Substitutions in a nanobody against a bacterial DUF6974 domain-containing protein

Target, the DUF6974 domain-containing protein: MLINITIQTFISQNELELSVSRWDQVKHEHMPKLHNLGLERYTTSRIWNQKEKHQLAHIFEYKDQNSMEACLPIWGSIEKLWREKITNKTQSFRGVQIDCLDAADTDG

Starting nanobody, numbered sequentially: QVQLQESGGGLVQAGGSLRLSCAASGRGASRYVYGWFRQAPGKEREFVATVSRNGGRTVYADFVKGRFTLSRDNAKNMVYLQMNSLKPEDTAVYYCGAVHSLYDEDDYDLDFYWGQGTQVTVSS

Co-folded model of the target and the binder:
Amino acid sequence: MLINITIQTFISQNELELSVSRWDQVKHEHMPKLHNLGLERYTTSRIWNQKEKHQLAHIFEYKDQNSMEACLPIWGSIEKLWREKITNKTQSFRGVQIDCLDAADTDG
Amino acid sequence: QVQLQESGGGLVQAGGSLRLSCAASGRGASRYVYGWFRQAPGKEREFVATVSRNGGRTVYADFVKGRFTLSRDNAKNMVYLQMNSLKPEDTAVYYCGAVHSLYDEDDYDLDFYWGQGTQVTVSS
Repeated sequence: MLINITIQTFISQNELELSVSRWDQVKHEHMPKLHNLGLERYTTSRIWNQKEKHQLAHIFEYKDQNSMEACLPIWGSIEKLWREKITNKTQSFRGVQIDCLDAADTDG
Repeated sequence: QVQLQESGGGLVQAGGSLRLSCAASGRGASRYVYGWFRQAPGKEREFVATVSRNGGRTVYADFVKGRFTLSRDNAKNMVYLQMNSLKPEDTAVYYCGAVHSLYDEDDYDLDFYWGQGTQVTVSS
């Protein structure tokens, strides 16, 4: 499993919330194709502990590197549209999953 | 940092074929992942095809229906879109898009670049 964590920073809270709303409106158009390419899970959270910043965390779980690379042009096109309509800046961190412990596995 | 040059567009009769090329140049061009998009007048730019860097996965938009074939020549930093059985609704400006490779240790954000586009016109 390949993990990508992307931190998205906005100029204002209003622009952050507009981005959340816009993704909610279009996600069904994109997610089936991304899942077919090997995006296993996508989690979005609001970051609350960075003073004076307006940030989202995006966590992407890909089957492997080929799957992530196949998704990149689609994500890139979506991000380009965001930059044309909503000012933001992104930074990405990538790693290979070495362990995953689920609370439901307490008997194992 | 990467520059993209599309070529191979033109005027073609319905049912004909064209081969689009995307030449990538500049610092780190081999590190980028490439895809094809298109935009018809008055419409939003839409996804056409993408391939992973190593060619392990290729995806086409549903409207392609097996008519287009994407390939990549890593030795030349070239990406090709073979377009067969062209229809008038395929008329658009076709763009090569490039995004930074996630595999590298670069500290860049996700960078996405468009080429200038190449016009494809399919007459009935």

All structures and outcomes here were computed, and none was tested experimentally.

1. The first design was A29V+S101L+D106P+F112I. In CDR3, Phe112 lay against target Pro73, Gly76, Ser77 and Lys80, and Ser101 grazed target Glu69 and Leu72; binder Ala29 (CDR1) and Asp106 (CDR3) had no lasting contacts. The predicted verdict was improved binding, so this became the template, the base for further substitutions. Leu101 packed against target Glu69, Pro106 reached target Phe93, and target Lys80 gained a hydrogen bond with Ile112's backbone and a salt bridge with binder Asp111. The broader CDR3 contact probably helped, though no single substitution can be credited.

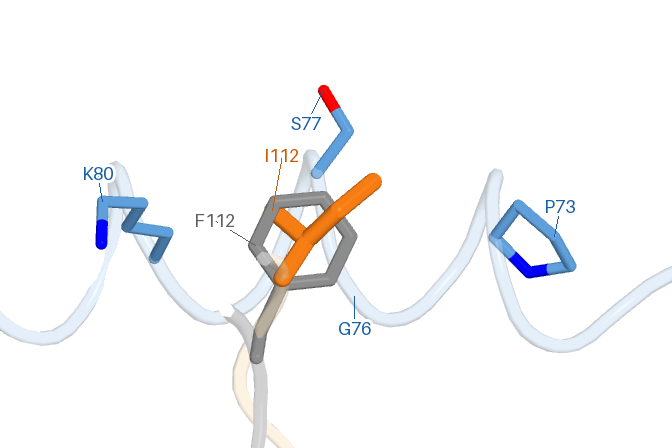
F112I, with the old side chain gray, the new one orange, and target Pro73, Gly76, Ser77 and Lys80 blue. The close-ups each come from a single predicted structure, whose polar contacts are dashed; the text goes by what most predictions agree on, which may be fewer bonds.

2. V99T+P106Q+D107L+D111Y altered CDR3. Val99 had touched target Leu72 and Pro73, Pro106 target Phe93, and Asp107, faintly, target Thr90 and Gln91; Asp111 had paired with target Lys80 and Arg83. Predicted affinity decreased sharply, and the template stayed. The variant could not be placed reliably, so losing Asp111's salt bridges is only one possible cause.

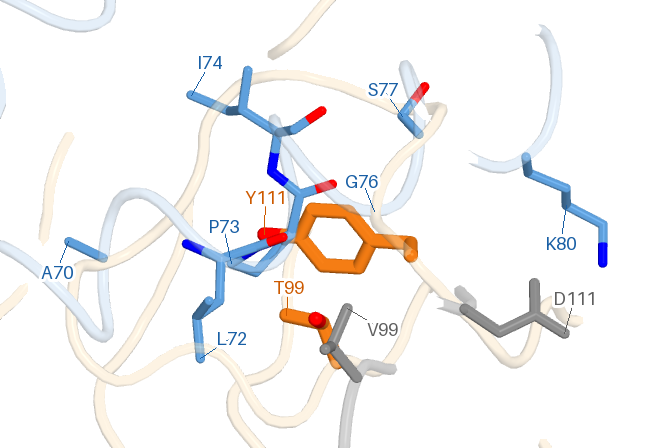
V99T and D111Y overlaid on the template's pose, near target Leu72, Pro73, Gly76 and Lys80.

3. L102Y+Y103R changed two CDR3 residues: Leu102 had just brushed target Arg94, and Tyr103 had no steady partner. In the prediction the pair appeared neutral, and it was not kept. Arg103 reached target Gln91 and the Thr90 backbone, but contacts elsewhere with target Trp75, Thr90 and Phe93 were lost, perhaps cancelling the gain.

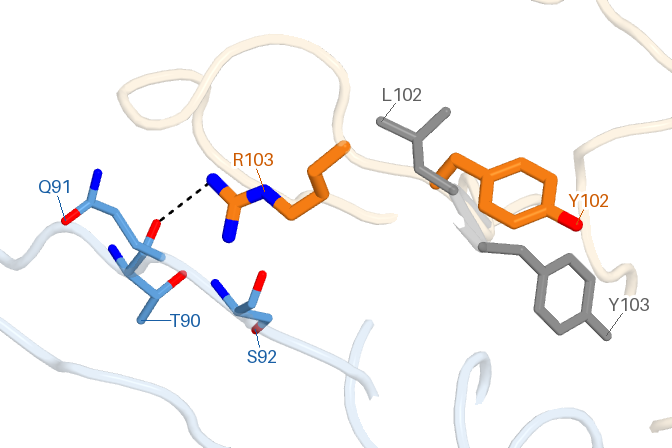
L102Y+Y103R, with the old binder overlaid on the new pose, beside target Thr90, Gln91 and Ser92.

4. R57T+D111Y removed two charges. Arg57 in CDR2 had contacted target Asn36, Leu37, Asn66 and Ser67, while Asp111 bridged target Lys80 and Arg83. As modelled, the pair seemed to hurt binding and was dropped. No dependable pose emerged. Both designs containing D111Y shared that problem, casting suspicion on it without isolating it.

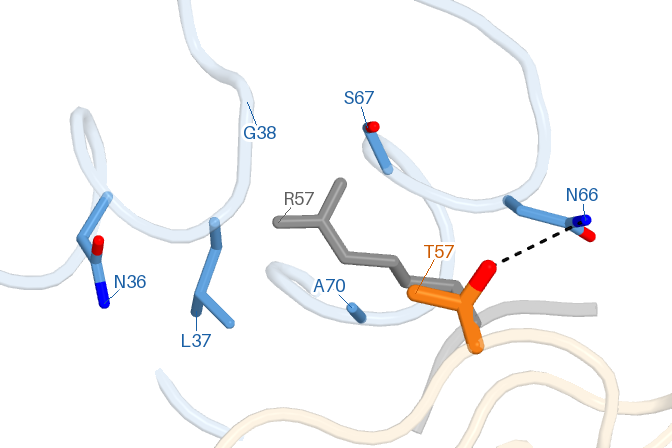
R57T beside target Asn36, Leu37, Asn66 and Ser67.

5. S52V+Y103D replaced CDR2's Ser52, which had hydrogen-bonded to target Asn66 and touched Glu69, along with the binder's unengaged Tyr103. Predicted binding strength seemed much higher than for the template, and both were carried forward. Val52 met the same residues without the hydrogen bond, and Asp103 found no steady partner. Binder Val59 and Leu101 gained contacts with target Ala70 and Leu72, respectively, so snugger nonpolar packing may have contributed.

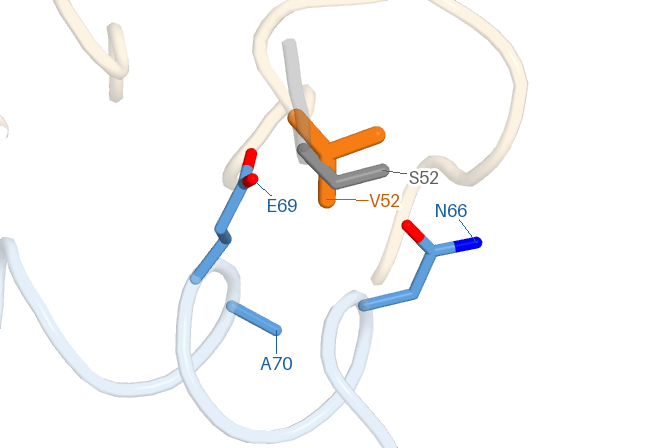
S52V beside target Asn66, Glu69 and Ala70.

6. L101D+D109T changed CDR3, where Leu101 had rested on target Met68, Glu69 and Leu72, and Asp109 had hydrogen-bonded to target Thr90 and touched Arg83 and Lys89. The variant was predicted to perform far worse than the template and was discarded. Asp101 paired with target Arg94 but sat near the like-charged Glu69, while Thr109 lost the bonds to target Thr90. Either charge repulsion or the lost contacts could be responsible.

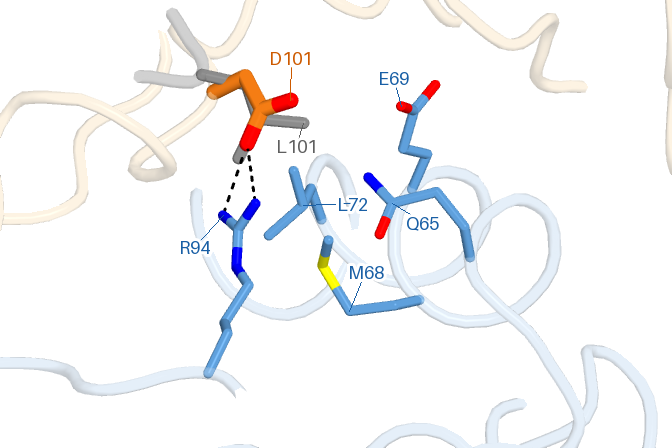
L101D among target Met68, Glu69, Leu72 and Arg94.

7. R57Y replaced the CDR2 arginine, which by then had a salt bridge to target Asp64, a hydrogen bond to Ser67 and contact with Asn66. The computed verdict was improved binding, making this the template. Tyr57 kept only the packing against target Asn66. The contacts do not explain the gain, but the arginine's polar bonds were apparently dispensable.

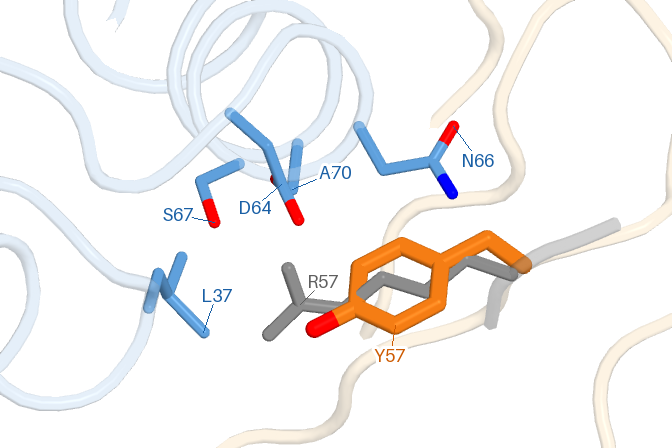
R57Y beside target Asp64, Asn66 and Ser67.

8. L101Y enlarged the CDR3 leucine lying on target Met68, Glu69 and Leu72. Modelled affinity decreased, so leucine stayed. Tyr101 hydrogen-bonded to target Gln65 and touched Met68, Leu72 and Arg94, but no longer Glu69. The ring probably fitted this helix surface less well, despite its added hydrogen bond.

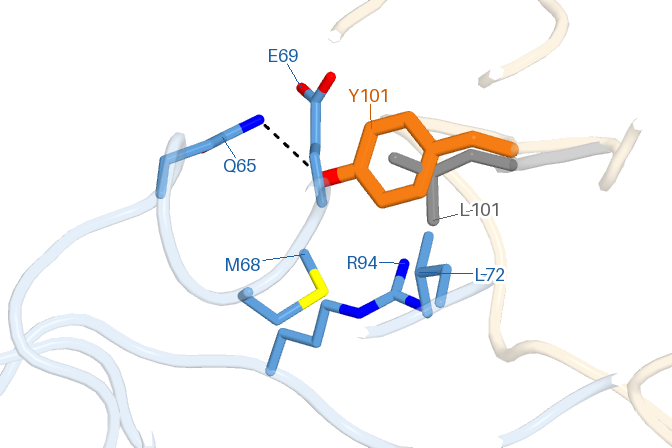
L101Y among target Gln65, Met68, Glu69, Leu72 and Arg94.

9. G35M+V99F added bulk at CDR1's Gly35, which had skimmed target Pro73, and CDR3's Val99, which lay on target Leu72 and Pro73. In the prediction this appeared to compromise binding severely, and it was dropped. Met35 pressed on target Pro73, but binder positions 33 and 99 lost that proline, and binder Thr50 lost its bond to target Ala70. Crowding seems likely.

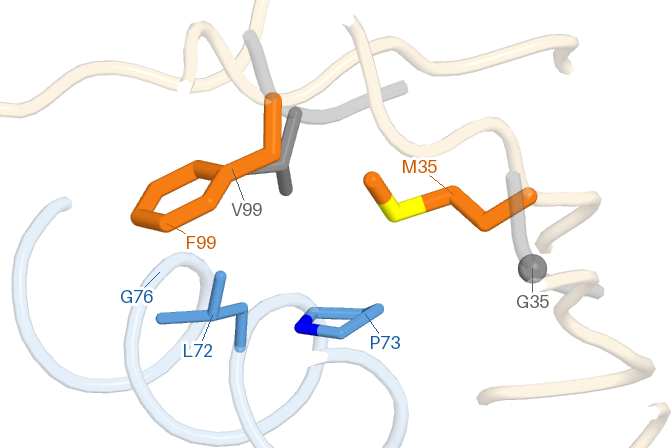
G35M+V99F around target Leu72, Pro73 and Gly76.

10. R53S+L110R replaced CDR2's Arg53, salt-bridged to target Glu69, and CDR3's Leu110, nestled against target Leu72, Trp75 and Gly76. By computation the pair seemed to hurt binding, leaving the template unchanged. Ser53 hydrogen-bonded to target Glu69, and Arg110 traded its nonpolar contacts for a salt bridge with target Glu79. That new pairing probably could not repay the lost packing and the lost Glu69 salt bridge.

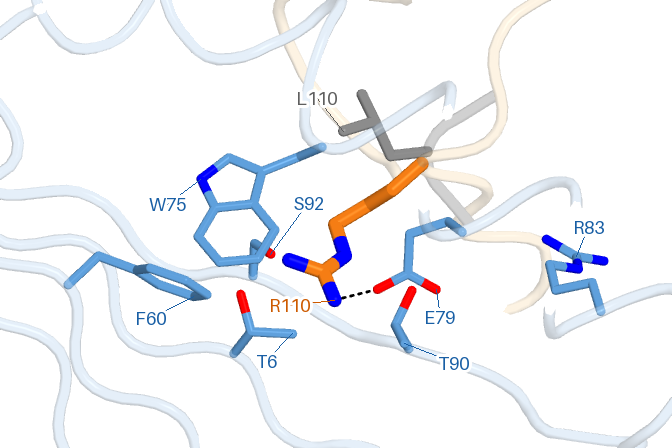
L110R near target Trp75, Glu79 and Arg83.

11. V52I+L102D+D107E+D109E spanned CDR2 and CDR3. Val52 had touched target Glu69, Leu102 had grazed target Arg94, Asp107 had bonded to target Ser92 and Arg94, and Asp109 to target Thr90. Expected binding strength seemed level with the template, which was retained. Ile52 and Glu107 preserved their predecessors' contacts, Asp102 had none, and Glu109 lost the bonds to target Thr90. Those bonds may be expendable, or their loss was offset.

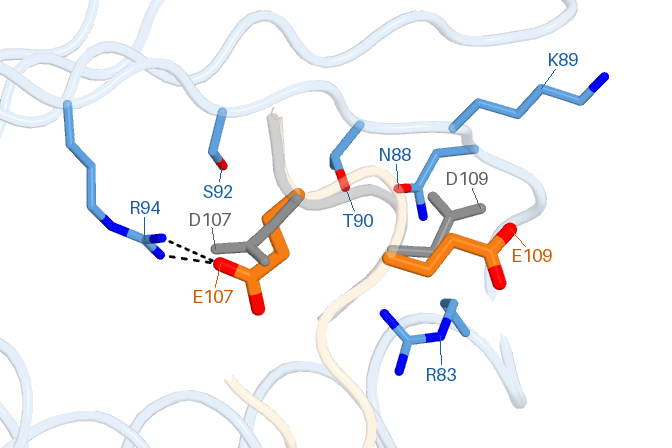
D107E and D109E along target Lys89, Thr90, Ser92 and Arg94.

12. P106R+D109E changed CDR3's Pro106, which had lain on target Phe93, and Asp109, which held target Lys89 and Thr90. The variant was predicted to perform worse than the template and was set aside. Both new residues made only glancing contact, and binder Tyr108 let go of target Gln91. Since D109E was tolerated in the previous design, losing the proline is the likelier cause.

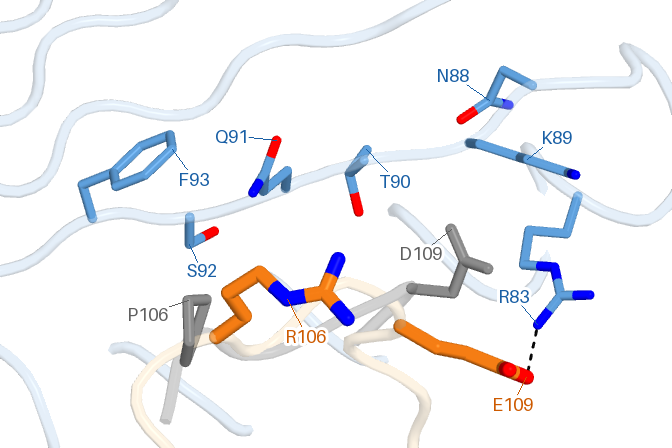
P106R+D109E along target Thr90, Gln91, Ser92 and Phe93.

13. D109E+D111E lengthened two CDR3 acids, the first bonded to target Thr90 and the second to target Lys80 and Arg83. The modelled verdict was essentially unchanged binding, and the aspartates stayed. Glu111 kept both salt bridges, while Glu109 sat loosely near target Arg83, Lys89 and Thr90. Negative charge may matter more than exact length beside this basic patch.

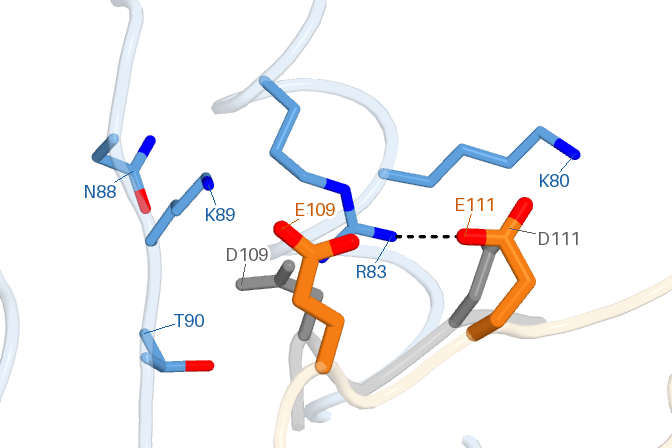
D109E+D111E beside target Lys80, Arg83, Lys89 and Thr90.

14. L110D replaced the CDR3 leucine that had packed against target Leu72, Trp75 and Gly76. Predicted affinity decreased, and the leucine was kept. Asp110 paired with target Arg83 but left that patch, and binder Pro106 and Asp107 lost their hold on target Ser92, Phe93 and Arg94. The leucine probably anchors the surrounding loop.

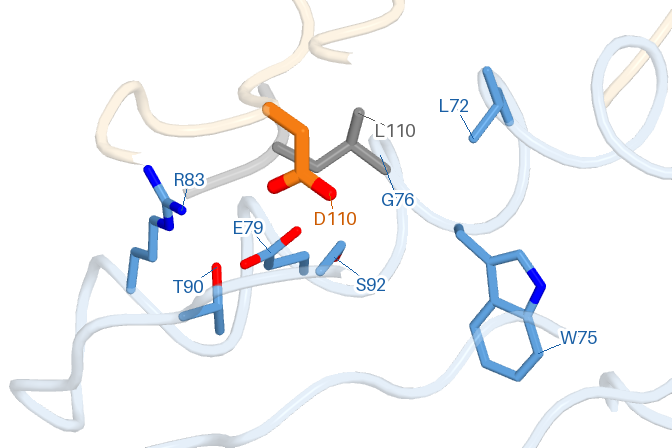
L110D near target Leu72, Trp75, Gly76 and Arg83.

15. Y34F+L102F changed CDR1's Tyr34, which had no steady contact, and CDR3's Leu102, which only brushed target Arg94. In the prediction the pair appeared to boost binding, and it became the template. Phe34 merely skimmed target Pro73, as Phe102 did target Arg94, so the contacts leave the gain unexplained.

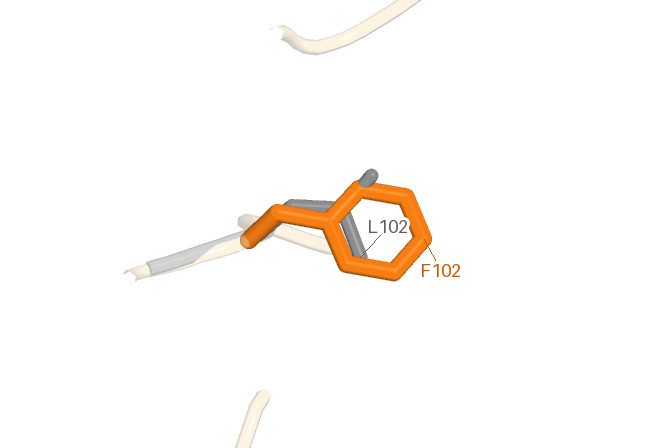
L102F, with no target residue close enough to draw.

16. V52Y+D109Q replaced CDR2's Val52, on target Glu69, and CDR3's Asp109, on target Lys89 and Thr90. As modelled, the pair seemed to hurt binding badly and was rejected. Tyr52 lay against target Asn66 and Ala70, binder Thr50 lost contacts with target Ala70 and Pro73, and Gln109 lacked the bonds to target Thr90. Bulk at 52, lost charge at 109, or both could explain it.

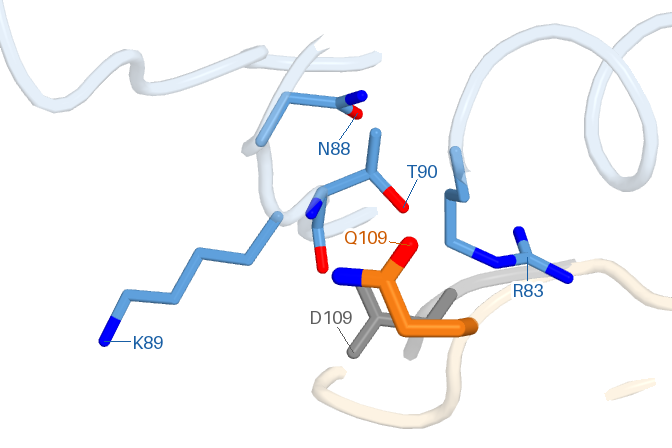
D109Q beside target Arg83, Asn88, Lys89 and Thr90.

17. G35Y+Y108K replaced CDR1's Gly35, just within reach of target Pro73, and CDR3's Tyr108, which had packed against and hydrogen-bonded to target Gln91. Computed binding strength seemed far lower than for the template, which stayed. Lys108 had no steady partner, and Tyr35 met target Pro73 while framework Phe37 and Phe47 lost contacts. As with G35M, crowding is plausible, though neither substitution was tried alone.

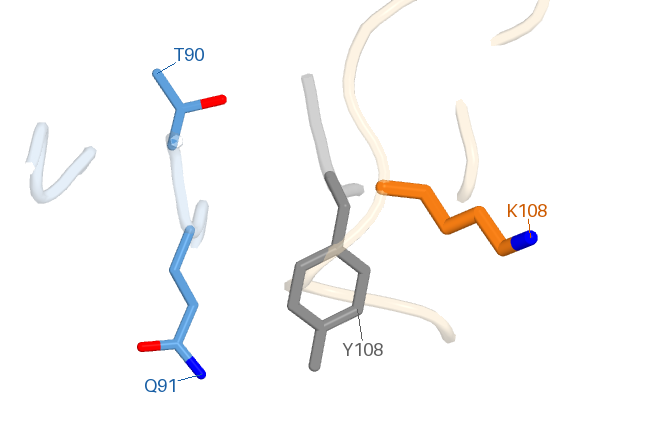
Y108K beside target Thr90 and Gln91.

Design 15 was the best overall, with predicted binding far better than at the start. It carried A29V+Y34F+S52V+R57Y+S101L+L102F+Y103D+D106P+F112I.

Final sequence: QVQLQESGGGLVQAGGSLRLSCAASGRGVSRYVFGWFRQAPGKEREFVATVVRNGGYTVYADFVKGRFTLSRDNAKNMVYLQMNSLKPEDTAVYYCGAVHLFDDEPDYDLDIYWGQGTQVTVSS

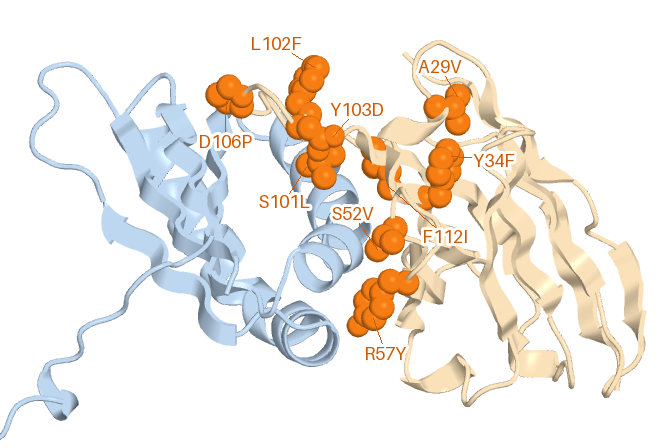
The final complex, with the target pale blue, the binder pale orange and the substituted side chains as orange spheres.

The predictions favor close, largely nonpolar packing along the target's helical surface from Asn66 to Lys80. Binder Val33, Phe37, Phe47, Thr50, Val99, Ile112 and Trp114 covered the region around target Pro73. Leucine suited binder positions 101 and 110, beating tyrosine and aspartate, respectively, in single substitutions. In CDR2, tyrosine beat arginine at 57, and the best design had a compact valine at 52, with Arg53 facing target Glu69.

They also favor an acidic CDR3 running along the target strand from Lys89 to Arg94. Binder positions 107, 109 and 111 faced basic target residues and tolerated glutamate in place of aspartate, while Pro106 and Tyr108 met target Phe93 and Gln91.

From combined substitutions, and so less certainly, the predictions argue against bulk at binder positions 35, 52 and 99, an acid at 101, replacing Pro106 or Tyr108, and removing the charge at 109 or 111. New salt bridges bought at the cost of leucine packing repeatedly came with weaker predicted binding.